# Shaping a minibinder against biphenyl 2,3-dioxygenase

The starting design was a 64-residue minibinder that lay with its first and third helices against biphenyl 2,3-dioxygenase. All structures and binding effects described here came from computational prediction, not from experiment.

Target sequence: MPKPRLAHVVFMTRRYEEMIAWYETVFGAWIVHSDPALTFMTFDEEHHRFAFANLDVLKPTVAPVECGEVGVNHVAFTFASAGELLETYERLKGLGISPYWPVHHGFTLSLYYQDPDGNRHEFQVESCSVEEANAFMRSDLFAANPIGVGYDPDELLARYRAGASEAELLDRPDSEPSPLPVQHGMS

Starting binder: GRYTEEEVEKRRRDALEALRMHGERFGEDEDHYRLREALEAMITDKEVVEKVFDSFFAYMMSFP

In silico complex, binder last:
Amino acid sequence: MPKPRLAHVVFMTRRYEEMIAWYETVFGAWIVHSDPALTFMTFDEEHHRFAFANLDVLKPTVAPVECGEVGVNHVAFTFASAGELLETYERLKGLGISPYWPVHHGFTLSLYYQDPDGNRHEFQVESCSVEEANAFMRSDLFAANPIGVGYDPDELLARYRAGASEAELLDRPDSEPSPLPVQHGMS
Amino acid sequence: GRYTEEEVEKRRRDALEALRMHGERFGEDEDHYRLREALEAMITDKEVVEKVFDSFFAYMMSFP
């Protein structure tokens, strides 16, 4: 059976310029097309990965719009290594952009970010094979803690800079389950 | 009800700029010209402005 591939995401926003700047900064995305109503951006071979629709131009209504509880909680992006994830963390921290939730899910080492509109992005590295991840998700350990364990990304970055191996960086700490942060929209 | 003249002029200007740049990139079809005329001619009546912008939104969002 043929299977689709994810192509792009379209954001509706009233923070048009802020959103464009954030994706330029965080993803290193560049503009493929921009006009006052629509901007298309990419960071790879796809003709666009992100589009932004400026509601102040397209739907200039004064009626307030509240976010509902139903919808997409987050979108995840995988980096090739713990080093790439941590170097991205370091670069963004230097620009005043910090993750709201560093967590190790067992099968991924993860950092969660929010854009100016509050859309959540998980930046992650696979910490094991797909087979190992599937076995872990069936395990009693996962059943006891399906959320994961928090970690200090500054401490992990320091270990990376000191020469820790990929395997050492991806090992999950043996500690208490992470609390769910308010910013993750699950409370 | 009515929007102010200032509100409509700002919205007209922004929409016409967007439509022009979109047409430069993706071409100008019959709907493009129809929308340009509607944006230029719209009066401050909220029903008129909102109908024009409903059409503008649908057109601009029809592209990938």

On the binder's first helix, Ala18 sat against target Pro36 and Ala37, while Met21, Arg25 and Phe26 covered the strand residues around target His33. The third helix presented Phe53, Phe56, Phe57, Met60 and Met61 to a largely nonpolar surface around target Leu58. Each candidate was made from the running best and compared with it.

## p.Glu37Lys

The charge reversal p.Glu37Lys left predicted binding about the same and was not kept. Neither side chain made lasting contact with the target from this second-helix position.

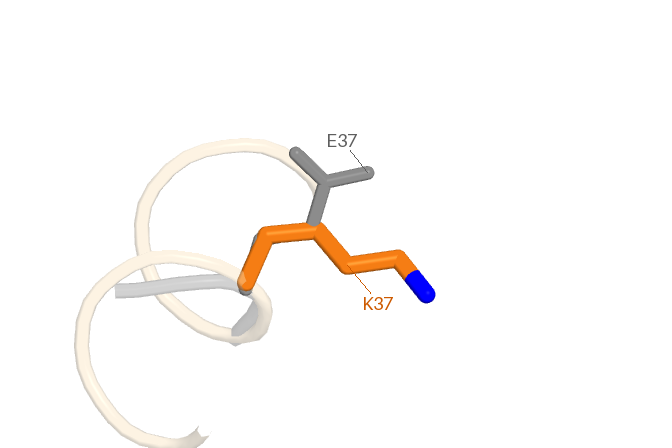
The p.Glu37Lys site, with the old side chain gray and the new one orange; target residues, blue in other close-ups, are too distant to appear. Only one of the repeated predictions is pictured each time, with dashes for its possible hydrogen bonds; the text follows the consensus of the predictions, so the two can differ.

## p.Ala18Gln

On the first helix, p.Ala18Gln was predicted to weaken binding. Alanine had fitted against target Pro36 and Ala37, whereas the glutamine candidate could not be placed reliably. This loop may leave little room beyond a methyl group.

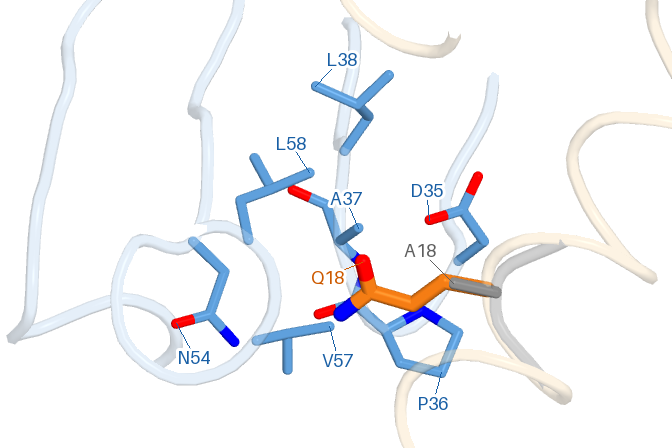
The p.Ala18Gln variant laid onto the earlier pose, beside target Pro36 and Ala37.

## p.Phe53Ile and p.Phe57Asp

Together, p.Phe53Ile and p.Phe57Asp came out behind in the prediction. Binder Phe53 had rested on target Pro60, and Phe57 on target Met12, Leu58 and Lys59. The new pose was uncertain. Burying a carboxylate on this mostly nonpolar patch was probably costly, although neither mutation was tested alone.

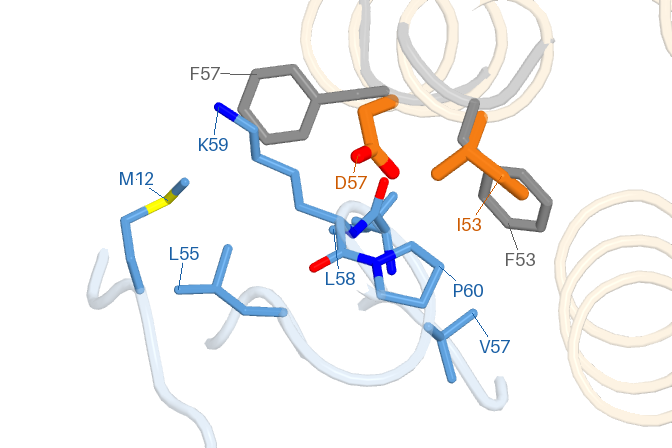
The p.Phe53Ile and p.Phe57Asp variant overlaid on the earlier pose, near target Met12, Leu58 and Pro60.

## p.Met21Arg and p.Phe26Ser

Combining p.Met21Arg with p.Phe26Ser was expected to reduce affinity. Binder Met21 had touched target Asp35, and Phe26 had met target His33 and Phe40. Arginine could in principle pair with the aspartate, but no dependable pose emerged. Losing the aromatic ring may have contributed.

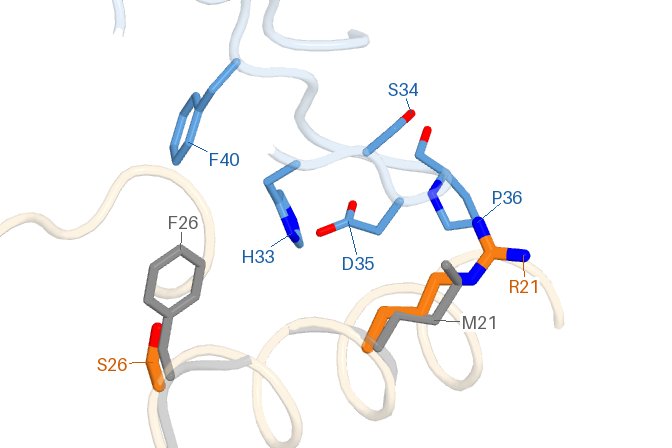
The p.Met21Arg and p.Phe26Ser variant on the earlier pose, with target His33, Asp35 and Phe40.

## p.Pro64Ile

At the binder's C-terminus, p.Pro64Ile was predicted to strengthen binding. Proline had only grazed target Phe40 and His48, but isoleucine settled against target Val10, Leu38 and Phe40. Its branched side chain apparently filled this nonpolar strand surface better. The candidate became the running best.

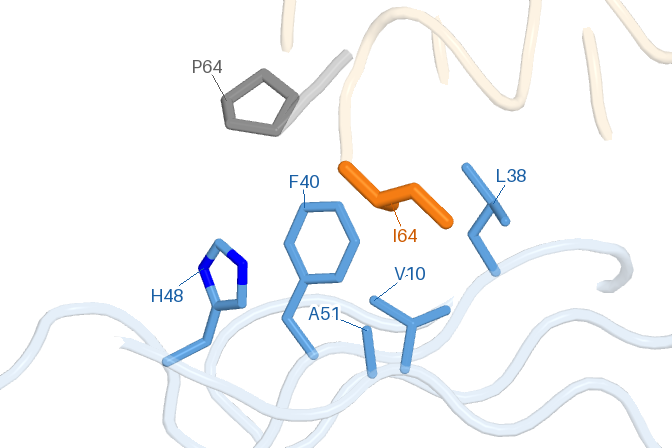
The p.Pro64Ile site among target Val10, Leu38, Phe40 and His48.

## p.Phe53Leu and p.Ile64Val

The pair p.Phe53Leu and p.Ile64Val came out about level in the prediction. Leucine preserved the contact with target Pro60, while valine retained isoleucine's partners and added target Ala51. Both sites seemed to tolerate smaller hydrophobic groups, but the running best stood.

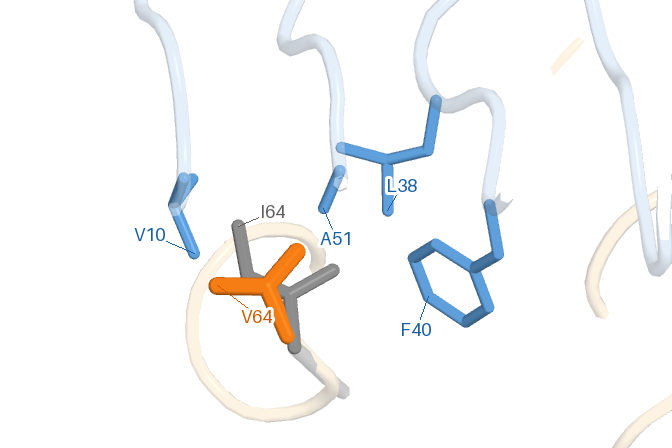
The p.Ile64Val site with target Val10, Leu38, Phe40 and Ala51.

## p.Ala18Arg and p.Phe57Ile

With p.Ala18Arg and p.Phe57Ile, binding was predicted to weaken greatly. The binder's placement became doubtful, so any explanation rests on the old contacts. Arginine may have crowded target Pro36 and Ala37, and isoleucine may have lacked the ring's reach toward target Met12.

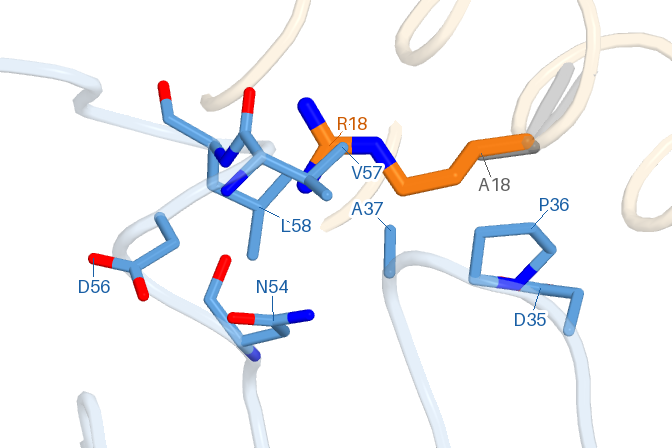
The p.Ala18Arg mutation superimposed on the earlier pose, near target Pro36, Ala37 and Val57.

## p.Met61Arg and p.Phe63Tyr

The third-helix mutations p.Met61Arg and p.Phe63Tyr were predicted to impair binding. Binder Met61 had leaned on target Ala53, while Phe63 merely brushed target Phe40. No trustworthy arrangement was found for the candidate; placing a charge at methionine's nonpolar contact was a plausible cause.

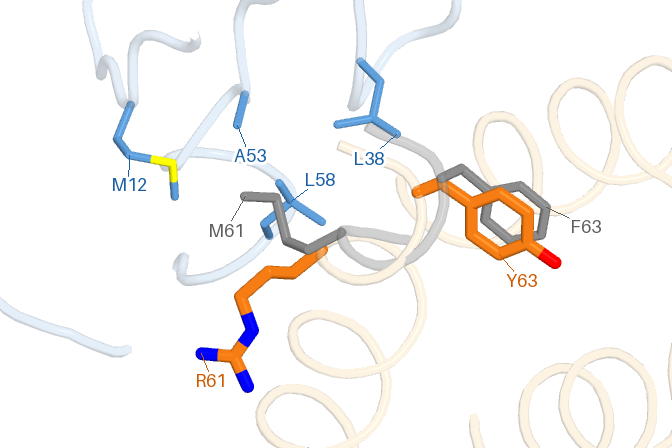
The p.Met61Arg and p.Phe63Tyr sites with target Met12, Leu38, Ala53 and Leu58.

## p.Met60Trp and p.Phe63Ser

The candidate carrying p.Met60Trp and p.Phe63Ser fell far behind in the prediction. Flexible binder Met60 had nestled against target Leu38 and Leu58, where a rigid indole might not fit. Serine also removed a ring that skimmed target Phe40. With the new pose unresolved, the effects could not be separated.

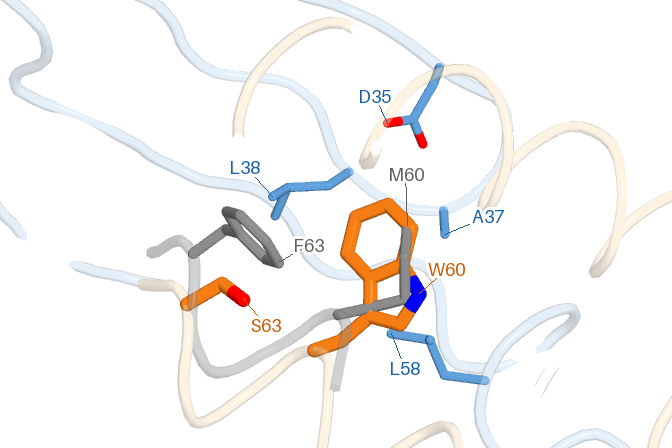
The p.Met60Trp and p.Phe63Ser sites with target Ala37, Leu38 and Leu58.

## p.Met21Ile and p.Arg25Lys

With p.Met21Ile and p.Arg25Lys, expected affinity hardly moved, and neither was retained. Isoleucine lay against target Asp35 and Pro36, as methionine had. Lysine reproduced arginine's hydrogen bond to the target Val32 backbone and its contact with target His33.

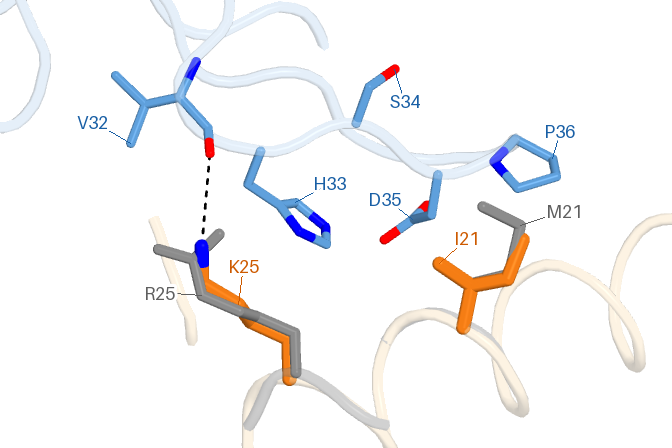
The p.Met21Ile and p.Arg25Lys sites along target Val32 to Pro36.

## p.Glu17Tyr and p.Phe53Leu

Introducing p.Glu17Tyr and p.Phe53Leu was expected to reduce affinity. The new residues still met target Pro36 and Pro60, respectively, but binder Ala18 lost touch with target Ala37. Since binder Leu53 had been tolerated in another pairing, suspicion fell on the bulky tyrosine, which may have shifted the first helix.

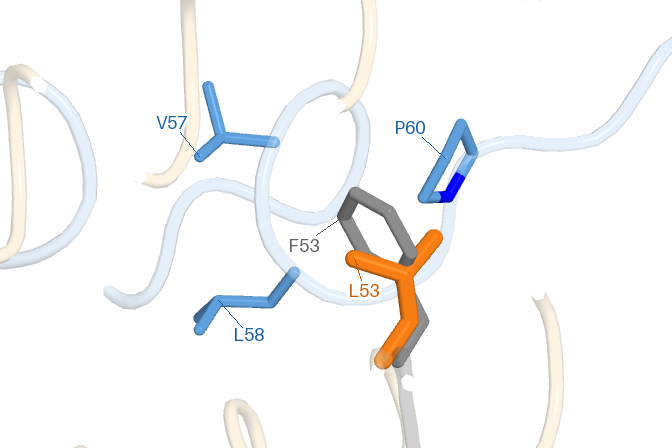
The p.Phe53Leu site beside target Val57, Leu58 and Pro60.

## p.Arg11Met and p.His32Tyr

Jointly, p.Arg11Met and p.His32Tyr were predicted to improve binding greatly, and both were carried forward. On the first helix, methionine stayed against target Pro60 but gave up arginine's hydrogen bond to that residue's backbone. Binder position 32, on the second helix, had no steady target partner before or after. A neutral chain may suit the proline ring, or tyrosine may help the binder's fold, but the contacts did not explain so large a gain.

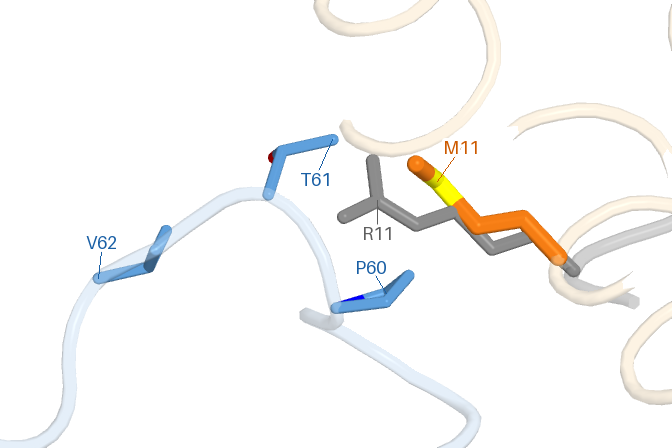
The p.Arg11Met site near target Pro60, Thr61 and Val62.

## p.Arg25Glu

Reversing a charge through p.Arg25Glu made little difference to predicted binding and was not adopted. Glutamate still touched target His33 but lost the hydrogen bond to the target Val32 backbone, suggesting that this bond contributed little.

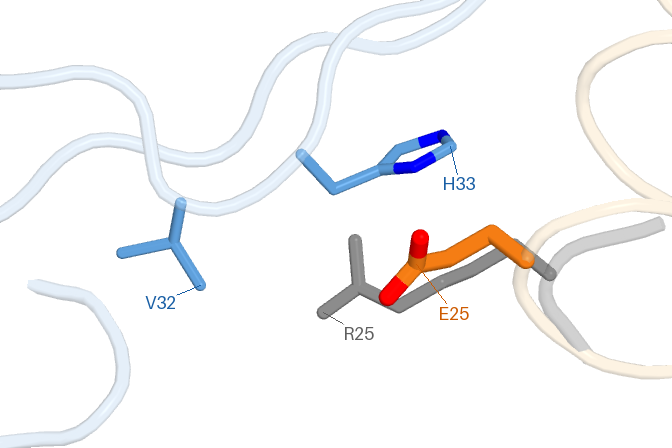
The p.Arg25Glu site beside target Val32 and His33.

## p.Glu30Ala and p.Ala41Ser

The prediction put p.Glu30Ala with p.Ala41Ser roughly on a par with the running best, which stayed in place. Neither second-helix position engaged the target consistently in either form.

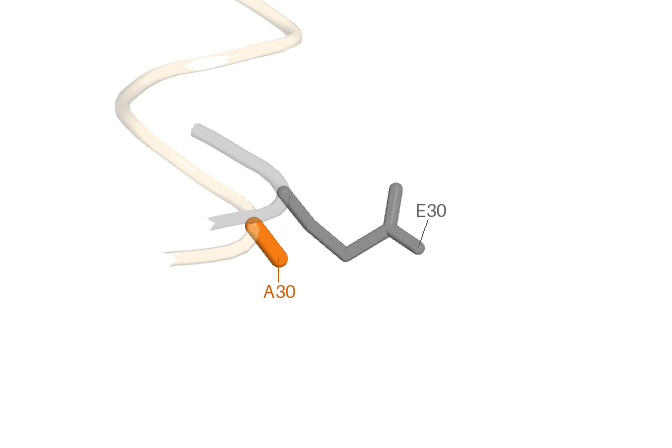
The p.Glu30Ala site, with no target residue near enough to draw.

## p.Ile43Thr and p.Ile64Thr

The mutations p.Ile43Thr and p.Ile64Thr were expected to enhance affinity, and both entered the running best. Binder Thr64 kept the contacts with target Val10, Leu38 and Phe40 and added Ala51, while binder loop position 43 remained without a stable target contact. Valine had also reached Ala51 with no net gain in its pairing, so that contact alone was an insufficient explanation. The new hydroxyl or the loop mutation may have mattered.

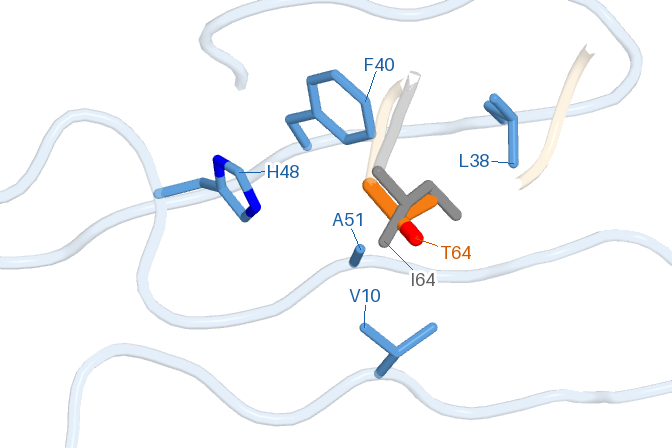
The p.Ile64Thr site among target Val10, Leu38, Phe40 and Ala51.

## p.Tyr3Asn

Near the binder's N-terminus, p.Tyr3Asn was predicted to impair binding. Tyrosine had rested on target Thr61, a contact asparagine did not sustain. Binder Glu50 also lost that threonine, although binder Met11 gained it. The ring probably helped seat this edge of the interface.

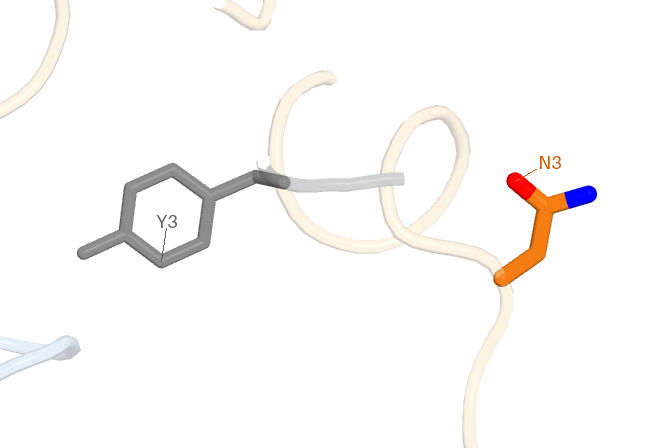
The p.Tyr3Asn site, with the old binder laid onto the new pose and no target residue close enough to show.

## p.Ala18Leu and p.Met60His

Pairing p.Ala18Leu with p.Met60His was expected to reduce affinity sharply. Leucine kept target Pro36 but traded Ala37 for Val57, and the more polar histidine remained against target Leu38 and Leu58. Binder Met11, Met21 and Phe56 lost target Pro60, Asp35 and Val57, respectively. Binder Phe57 gained target Leu55, and the binder's Thr64 backbone formed a hydrogen bond to target His8. The interface appeared to have shifted, perhaps to accommodate the larger residue at position 18.

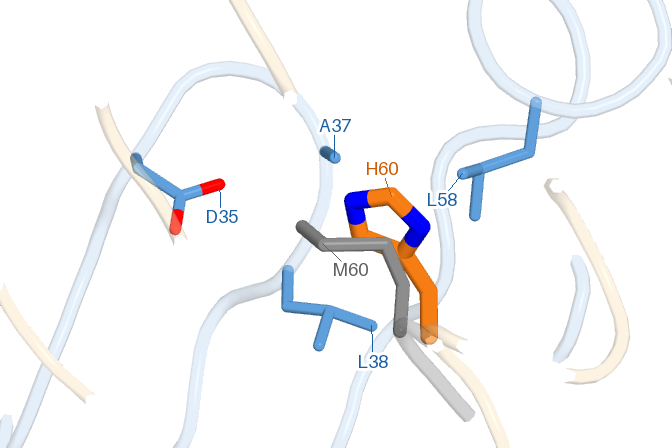
The p.Met60His site with target Asp35, Ala37, Leu38 and Leu58.

## p.Arg25Glu and p.Glu50Ala

The combination of p.Arg25Glu and p.Glu50Ala left predicted binding essentially unchanged and was not kept. Binder Glu25 again retained target His33 without the bond to Val32, and third-helix Ala50 only grazed target Thr61. Both diminished interactions seemed dispensable.

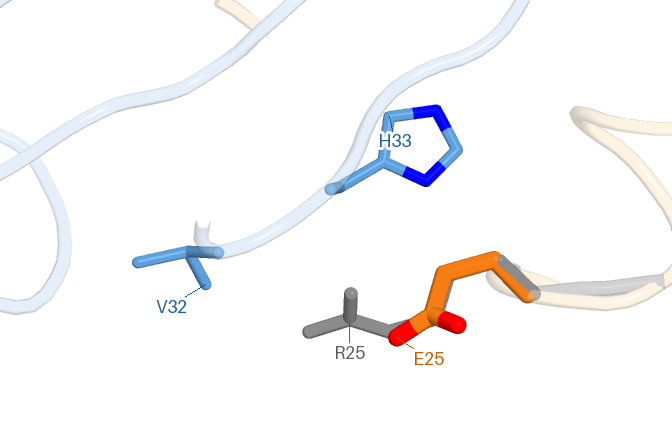
The p.Arg25Glu site in this paired candidate, next to target Val32 and His33.

## The resulting design

The best design overall carried p.Arg11Met, p.His32Tyr, p.Ile43Thr and p.Pro64Thr, and came out far ahead of the start in the prediction. Its interface was modelled with confidence and included a hydrogen bond from binder His22 to target Asp35.

Final binder: GRYTEEEVEKMRRDALEALRMHGERFGEDEDYYRLREALEAMTTDKEVVEKVFDSFFAYMMSFT

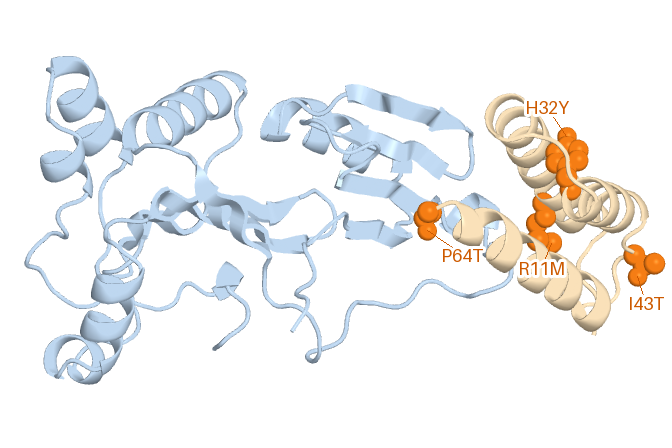
The final complex, with the target pale blue, the binder pale orange and side chains that differ from the start as orange spheres.

## What the target asked of a binder

The predictions favored a hydrophobic third-helix face, with binder Phe53, Phe56, Phe57, Met60 and Met61 covering the region around target Leu58. On the first helix, they favored a small Ala18 against target Pro36 and Ala37, a nonpolar residue at 21 and probably an aromatic ring at 26. At the binder's ends, they preferred Tyr3 beside target Thr61 and a beta-branched residue at 64 against target Val10, Leu38 and Phe40. Binder Met11 with Tyr32, and Thr43 with Thr64, were supported only as pairs.

Binder positions 25, 30, 37, 41 and 50 tolerated the mutations tried. The predictions argued against enlarging Ala18, replacing Tyr3 with a small polar residue or leaving proline at 64. On the less direct evidence of paired mutations, they also disfavored charge at 21, 57 or 61 and rings at 17 or 60.